The starting design is a 67-residue minibinder that sits against small ribosomal subunit protein bS6 from Spirochaetota, pairing its strand with the edge of the target's sheet and laying helix 3 across the sheet's face.

Target: MRTYEFVSIFNTKEDNYAVGLKAVKELLQKHGVEISSEEDMSDRQLAYPVKKEERGHYHLFVIKAAPESLVKIDEDLKLTPSVLKYLFVKQEK

Starting design: RARELLRRKENAKTPLEAGDLAVQLFRLAGYEILIPGNADDAEDKAVTYVQVFNAMAETIMDRIENQ

Co-folded model of the target and the binder:
Amino acid sequence: MRTYEFVSIFNTKEDNYAVGLKAVKELLQKHGVEISSEEDMSDRQLAYPVKKEERGHYHLFVIKAAPESLVKIDEDLKLTPSVLKYLFVKQEK
Amino acid sequence: RARELLRRKENAKTPLEAGDLAVQLFRLAGYEILIPGNADDAEDKAVTYVQVFNAMAETIMDRIENQ
Repeated sequence: MRTYEFVSIFNTKEDNYAVGLKAVKELLQKHGVEISSEEDMSDRQLAYPVKKEERGHYHLFVIKAAPESLVKIDEDLKLTPSVLKYLFVKQEK
Repeated sequence: RARELLRRKENAKTPLEAGDLAVQLFRLAGYEILIPGNADDAEDKAVTYVQVFNAMAETIMDRIENQ
């Protein structure tokens, strides 16, 4: 198990943040991922529009997961309609 | 030095240039970038790097400045 961080950017229209957040937490649980912490990073202006959306709702997850699980999480996130973009990072030490 | 990279990122003319500078700042803060998701090409990946960097900028710059 390693500690990873990822930021998801959700569509801000309708209830996409709430629906998307629930979906992301469910797919994390599906893959045996432990959520160590999370942070609502608020609705923000996108530096570049994504699919004509000018804003995104950002959310930070700090997770503990097996490295091989990241590939499966990535696959599931690509199929999650409310998620516009995401980035996985690993903090050294 | 890190503030110079940030200034260059803010002044960059293309998403590719801005993304490269964002990656440099992530790495200076001790992050390893793994997966830029929902990104099909280099420009799309660069856009993702910039957008996430902007949300984490305070944390990133604090980590660099406290090294």

Binder residues G30, E32, L34, I35 and G37 make backbone hydrogen bonds along the target from Y86 to E92, while helix 3 covers target V7, Y48, Y58 and L87. All structures and binding effects here are predicted, not measured. Each step edits the template, meaning the best design so far.

What do Q51F and M56R, both in helix 3, do to the starting design?

Result: The variant is predicted to bind more tightly and becomes the template. Position 51 trades hydrogen bonds to target Y48 and Y58 for a ring nestled among target I9, L46, A47, Y48, V50, Y58 and K85, a largely hydrophobic pocket. Position 56 leaves target V7 to meet L60 and form a salt bridge with E5, which binder Y31 now hydrogen-bonds too. Either edit could account for the gain.

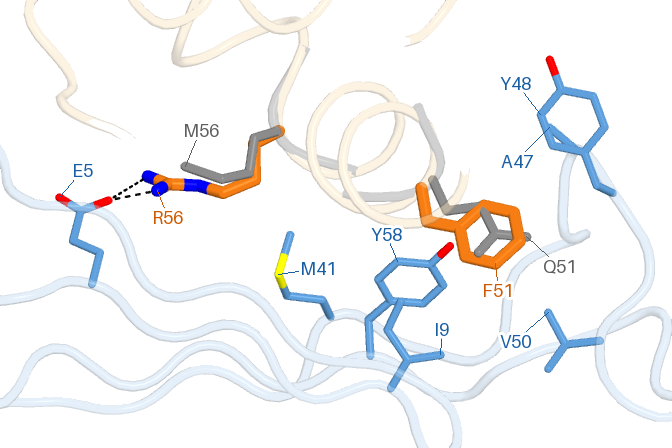
Q51F and M56R near target E5, I9, Y48 and Y58, with old side chains gray, new ones orange and target residues blue. Each close-up shows one of several predicted models, with close polar atoms joined by dashes; some don't hold up in repeat predictions, and the text doesn't count them.

What follows from F26D in helix 2 and R63T in helix 3?

Result: Predicted affinity is far lower, and the binder cannot be placed reliably. In the template, F26 rests on target L87 and R63 hydrogen-bonds target Q91. A carboxylate beside that leucine is plausibly costly.

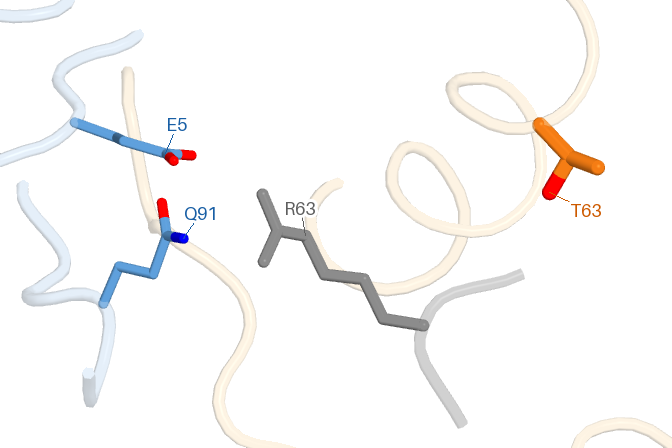
R63T near target E5 and Q91, with the variant overlaid on the template's pose.

How about N38V, in the loop after the strand, with Y49K in helix 3?

Result: This design is predicted to bind more weakly. Valine touches target K78 but gives up the asparagine's hydrogen bonds to L84 and K85. Lysine only grazes target L87, which the tyrosine covered.

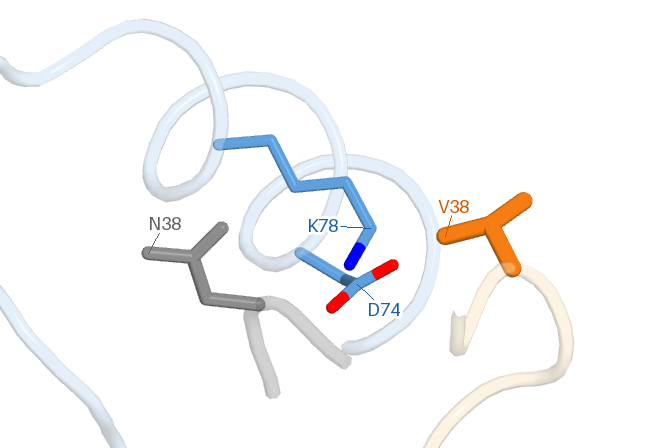
N38V near target D74 and K78, with the old binder overlaid on the new pose.

Do E32Q in the strand and V52I in helix 3 make a difference?

Result: Predicted affinity is about the same, so the template stays. Q32 keeps the backbone bond to target K90, and I52 adds target I9 and Y58 to the valine's contacts with V7 and L87. The extra packing brings no evident benefit.

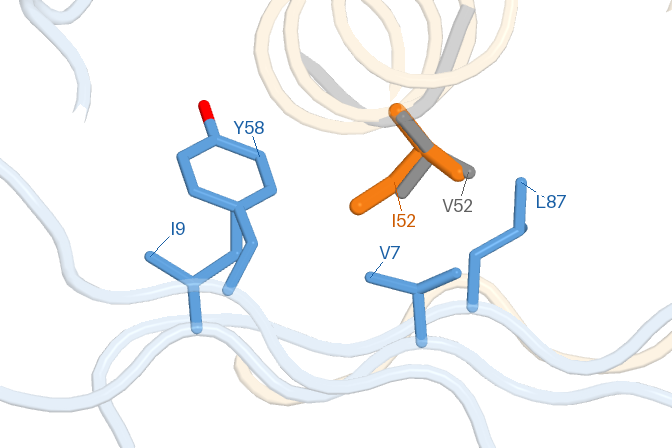
V52I among target V7, I9, Y58 and L87.

What if I35F enlarges a strand residue and A55T one in helix 3?

Result: Predicted affinity is lower. F35 meets target L70, D74 and F88 just as isoleucine did, T55 adds target M41, and binder R56 slips off target L60. One or both sites may have little spare room.

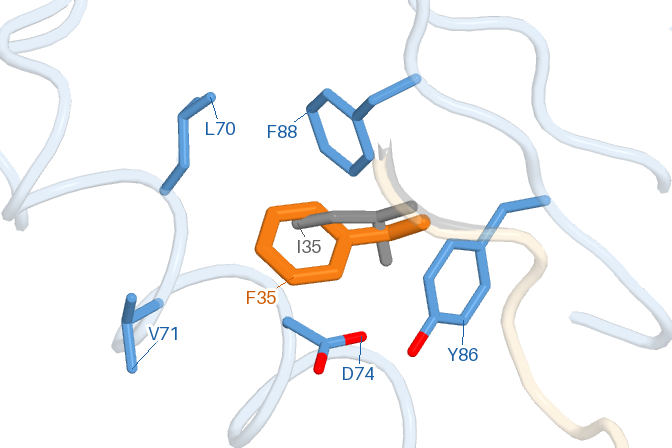
I35F beside target L70, D74 and F88.

What comes of R1S at the binder's N-terminus and R63I late in helix 3?

Result: The design is predicted to bind far more tightly, and both edits join the template. Position 1 has no lasting target contact before or after, and I63 merely brushes target Q91, which the arginine hydrogen-bonded. The contacts do not explain this gain.

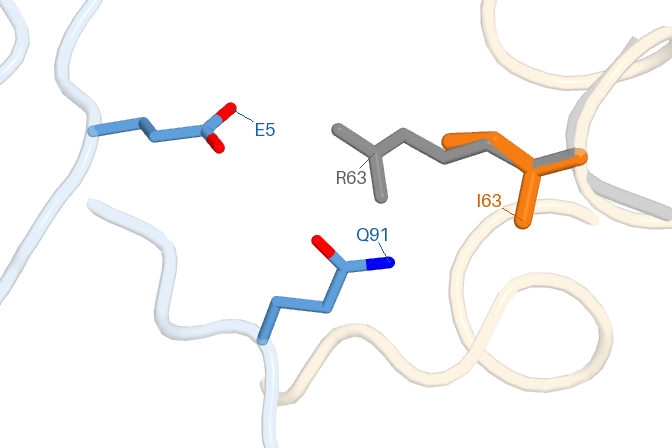
R63I near target E5 and Q91.

How does this template respond to A18K in helix 2 and T59S in helix 3?

Result: Predicted affinity is essentially unchanged, and neither edit is kept. Position 18 still only skims target Y48 and position 59 still lacks a steady partner, which may explain the tolerance.

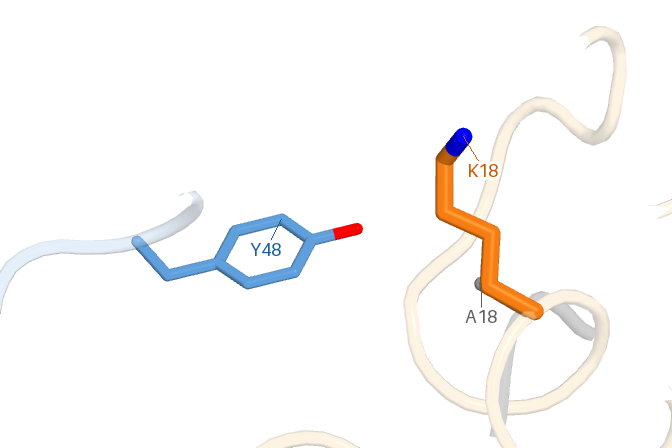
A18K beside target Y48.

What about N38G in the loop, with I63M in helix 3?

Result: The variant is predicted to bind about as tightly, and the template stands. Glycine keeps the backbone bond to target K85 but loses the side-chain bonds to V83 and L84, suggesting that these are dispensable. M63, like isoleucine, hardly reaches target Q91.

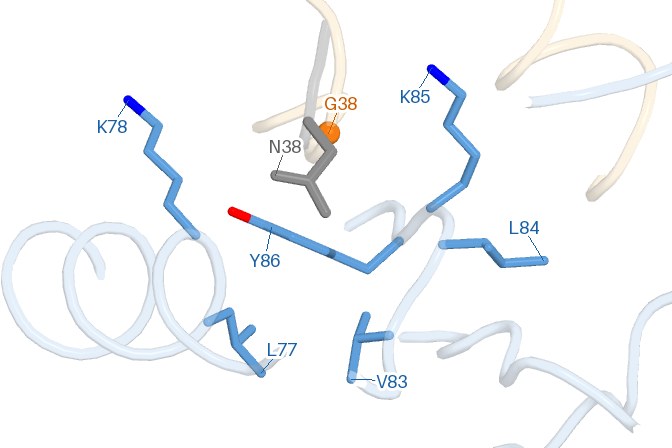
N38G near target V83, L84, K85 and Y86.

And if the loop takes N38I while helix 3 takes T48E?

Result: Predicted affinity is much lower, with no trustworthy bound arrangement. Isoleucine puts a branched side chain where N38 tucked against target V83 to Y86. Glutamate brings length and charge where T48 lightly touched target K85 to L87. Either could upset the fit.

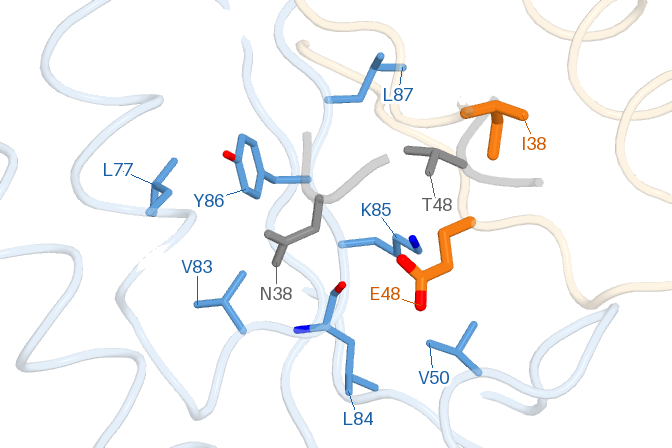
N38I and T48E near target V83 to L87, with the variant overlaid on the template's pose.

Where does I33A in the strand, paired with N38D in the loop, lead?

Result: The pair is predicted to bind more weakly. A33 gains a backbone bond to target K90, but binder L34 loses its own to target F88. D38 contacts target K78 and, lacking the amide donor, no longer bonds to the V83 and L84 backbone.

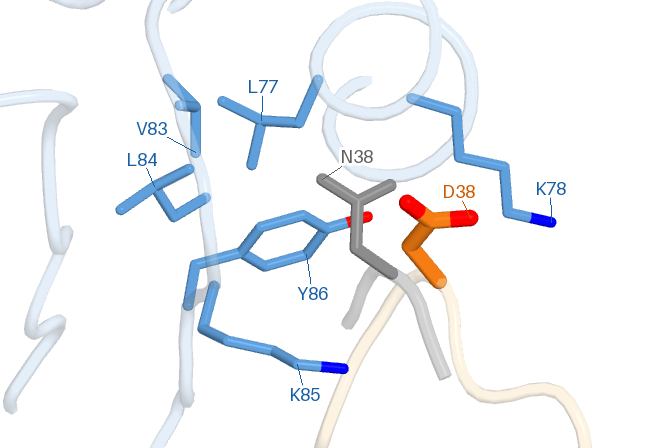
N38D near target K78, V83, L84 and Y86.

What happens with the aromatic edits N38Y in the loop and N54F in helix 3?

Result: Predicted affinity drops sharply. Y38 lies against target K78 and Y86, without the bonds to V83 and L84, and F54 loses the asparagine's faint touch on target A47. Since glycine is tolerated at 38, poor fit seems likelier than missing bonds, although no step isolates that position.

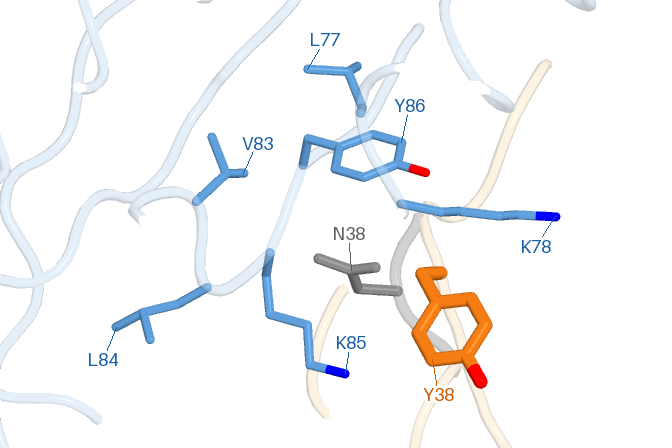
N38Y near target K78, V83, L84 and Y86.

How do Y31V and G37D, at opposite ends of the strand, fare?

Result: The design is predicted to bind far more weakly. V31 retains target V89 but loses Q91 and the hydrogen bond to E5. D37 forms a salt bridge with target K85, yet the glycine's backbone bond to Y86 is gone. The new charge pair apparently cannot repay these losses.

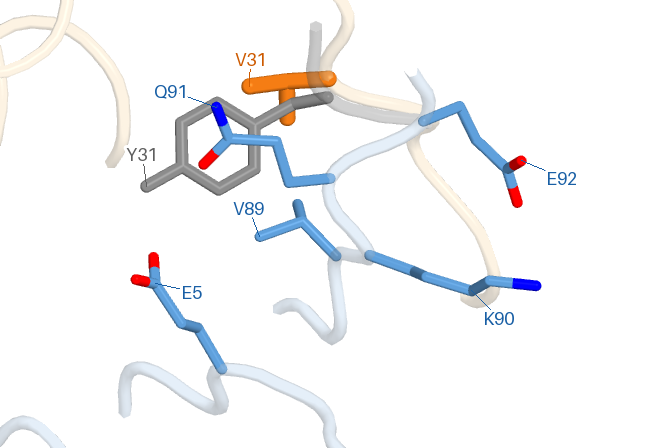
Y31V near target E5, V89 and Q91.

What is the effect of L34V in the strand with F51R in helix 3?

Result: Predicted affinity is lower. V34 preserves the leucine's contacts. R51 still reaches target I9 and L46 and bonds to the Y48 backbone, but loses the ring's wider packing, suggesting that this pocket prefers an aromatic to a charge.

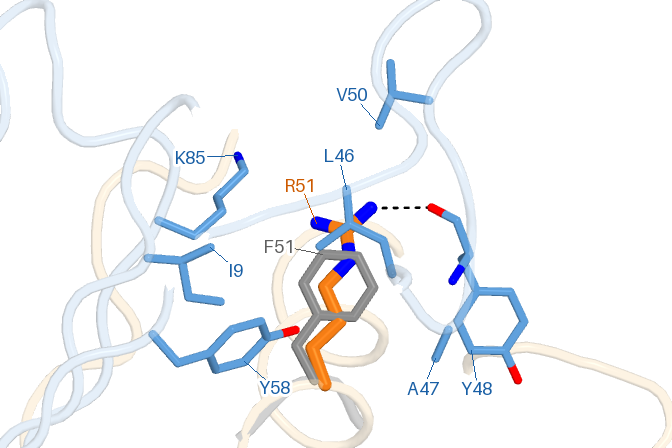
F51R among target I9, L46, Y48 and Y58.

What if Y31F and E32I make the strand more hydrophobic?

Result: Predicted affinity is far lower, and no dependable placement emerges. Phenylalanine lacks the hydroxyl that Y31 offers target E5. Isoleucine removes a like charge near target E92, but any relief is evidently outweighed.

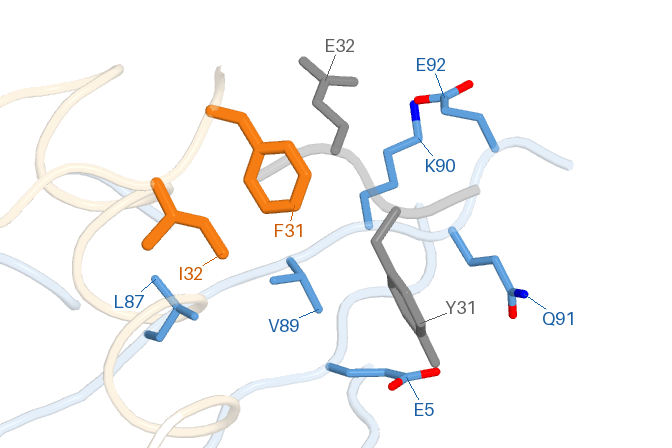
Y31F and E32I near target E5, K90 and E92, with the variant overlaid on the template's pose.

With Y31 left in place, what do the strand edits E32V and P36T do?

Result: This variant is predicted to bind much more weakly, and its position on the target is uncertain. In the template, E32 pairs with target K90, and P36 lightly touches target Y86 and L87. The proline may help shape the strand, or position 32 may need a polar residue.

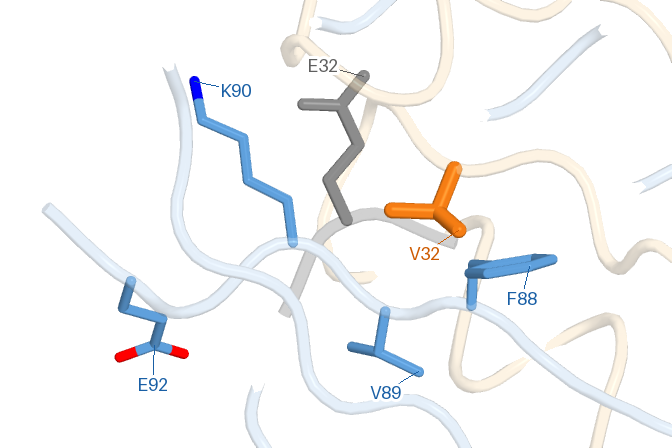
E32V near target K90 and E92.

What do A29L in helix 2 and A39Y in the loop bring?

Result: Predicted affinity is much lower. Position 29 loses its backbone bond to target Q91, while Y39, like alanine, scarcely meets target K85. Binder Y31 lets go of target E5 and binder G37 of target Y86, so the added bulk may disturb both ends of the strand.

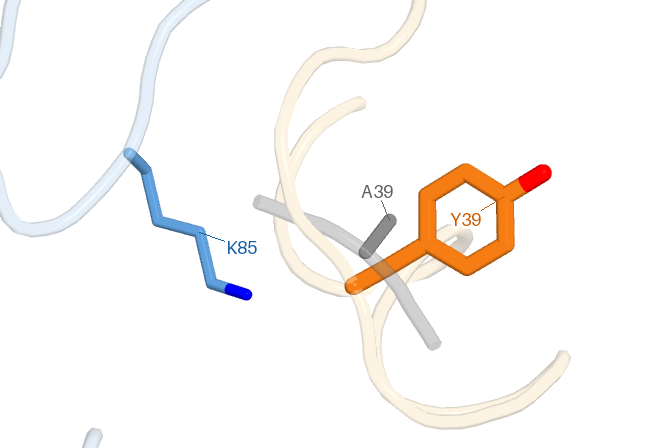
A39Y beside target K85.

How does I35V in the strand work with R56I in helix 3?

Result: The design is predicted to bind far more weakly. The shorter V35 no longer reaches target L70. I56 forfeits the salt bridge to target E5 and the contact with L60, and binder A55 parts from target R44. Both edits may contribute.

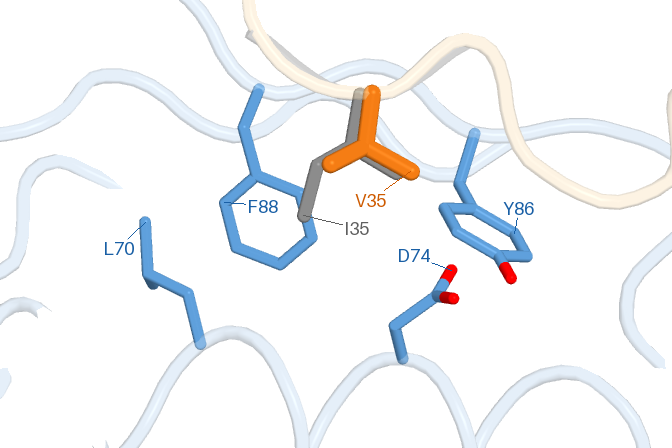
I35V beside target L70, D74 and F88.

The best design overall carries R1S, Q51F, M56R and R63I. It is predicted to bind far more tightly than the start, with a confidently modelled interface.

Final design: SARELLRRKENAKTPLEAGDLAVQLFRLAGYEILIPGNADDAEDKAVTYVFVFNARAETIMDIIENQ

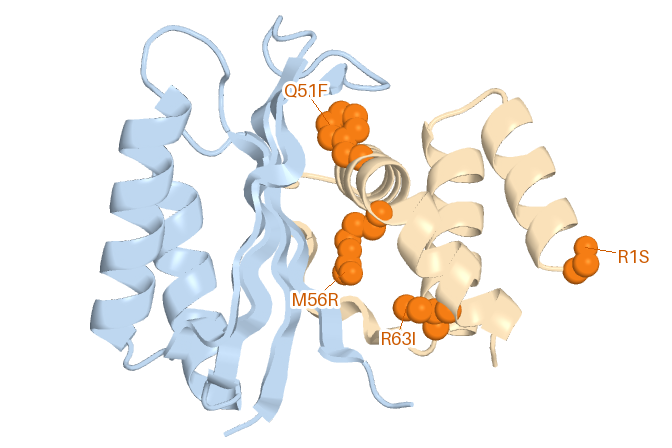
The final complex, with the target pale blue, the binder pale orange and side chains that differ from the start as orange spheres.

Against this target, the predictions favor a binder strand paired along target Y86 to E92, with L34 and I35 supplying aliphatic packing around target F88. On the sheet's face they favor an aromatic at binder position 51 for the pocket by target I9, Y48 and Y58, binder R56 and Y31 as polar partners for target E5, and hydrophobic cover for target L87 from binder F26, Y49 and V52. They also favor replacing the binder's arginines at 1 and 63 with serine and a hydrophobic residue, for reasons the contacts leave open.

Because the edits come in pairs, advice on single positions is inferred. Within that limit, the predictions favor keeping binder position 32 polar, 37 glycine and 38 asparagine or glycine, and avoiding added bulk at 29, 35, 39 and 55 or charge in place of the binder's interface aromatics.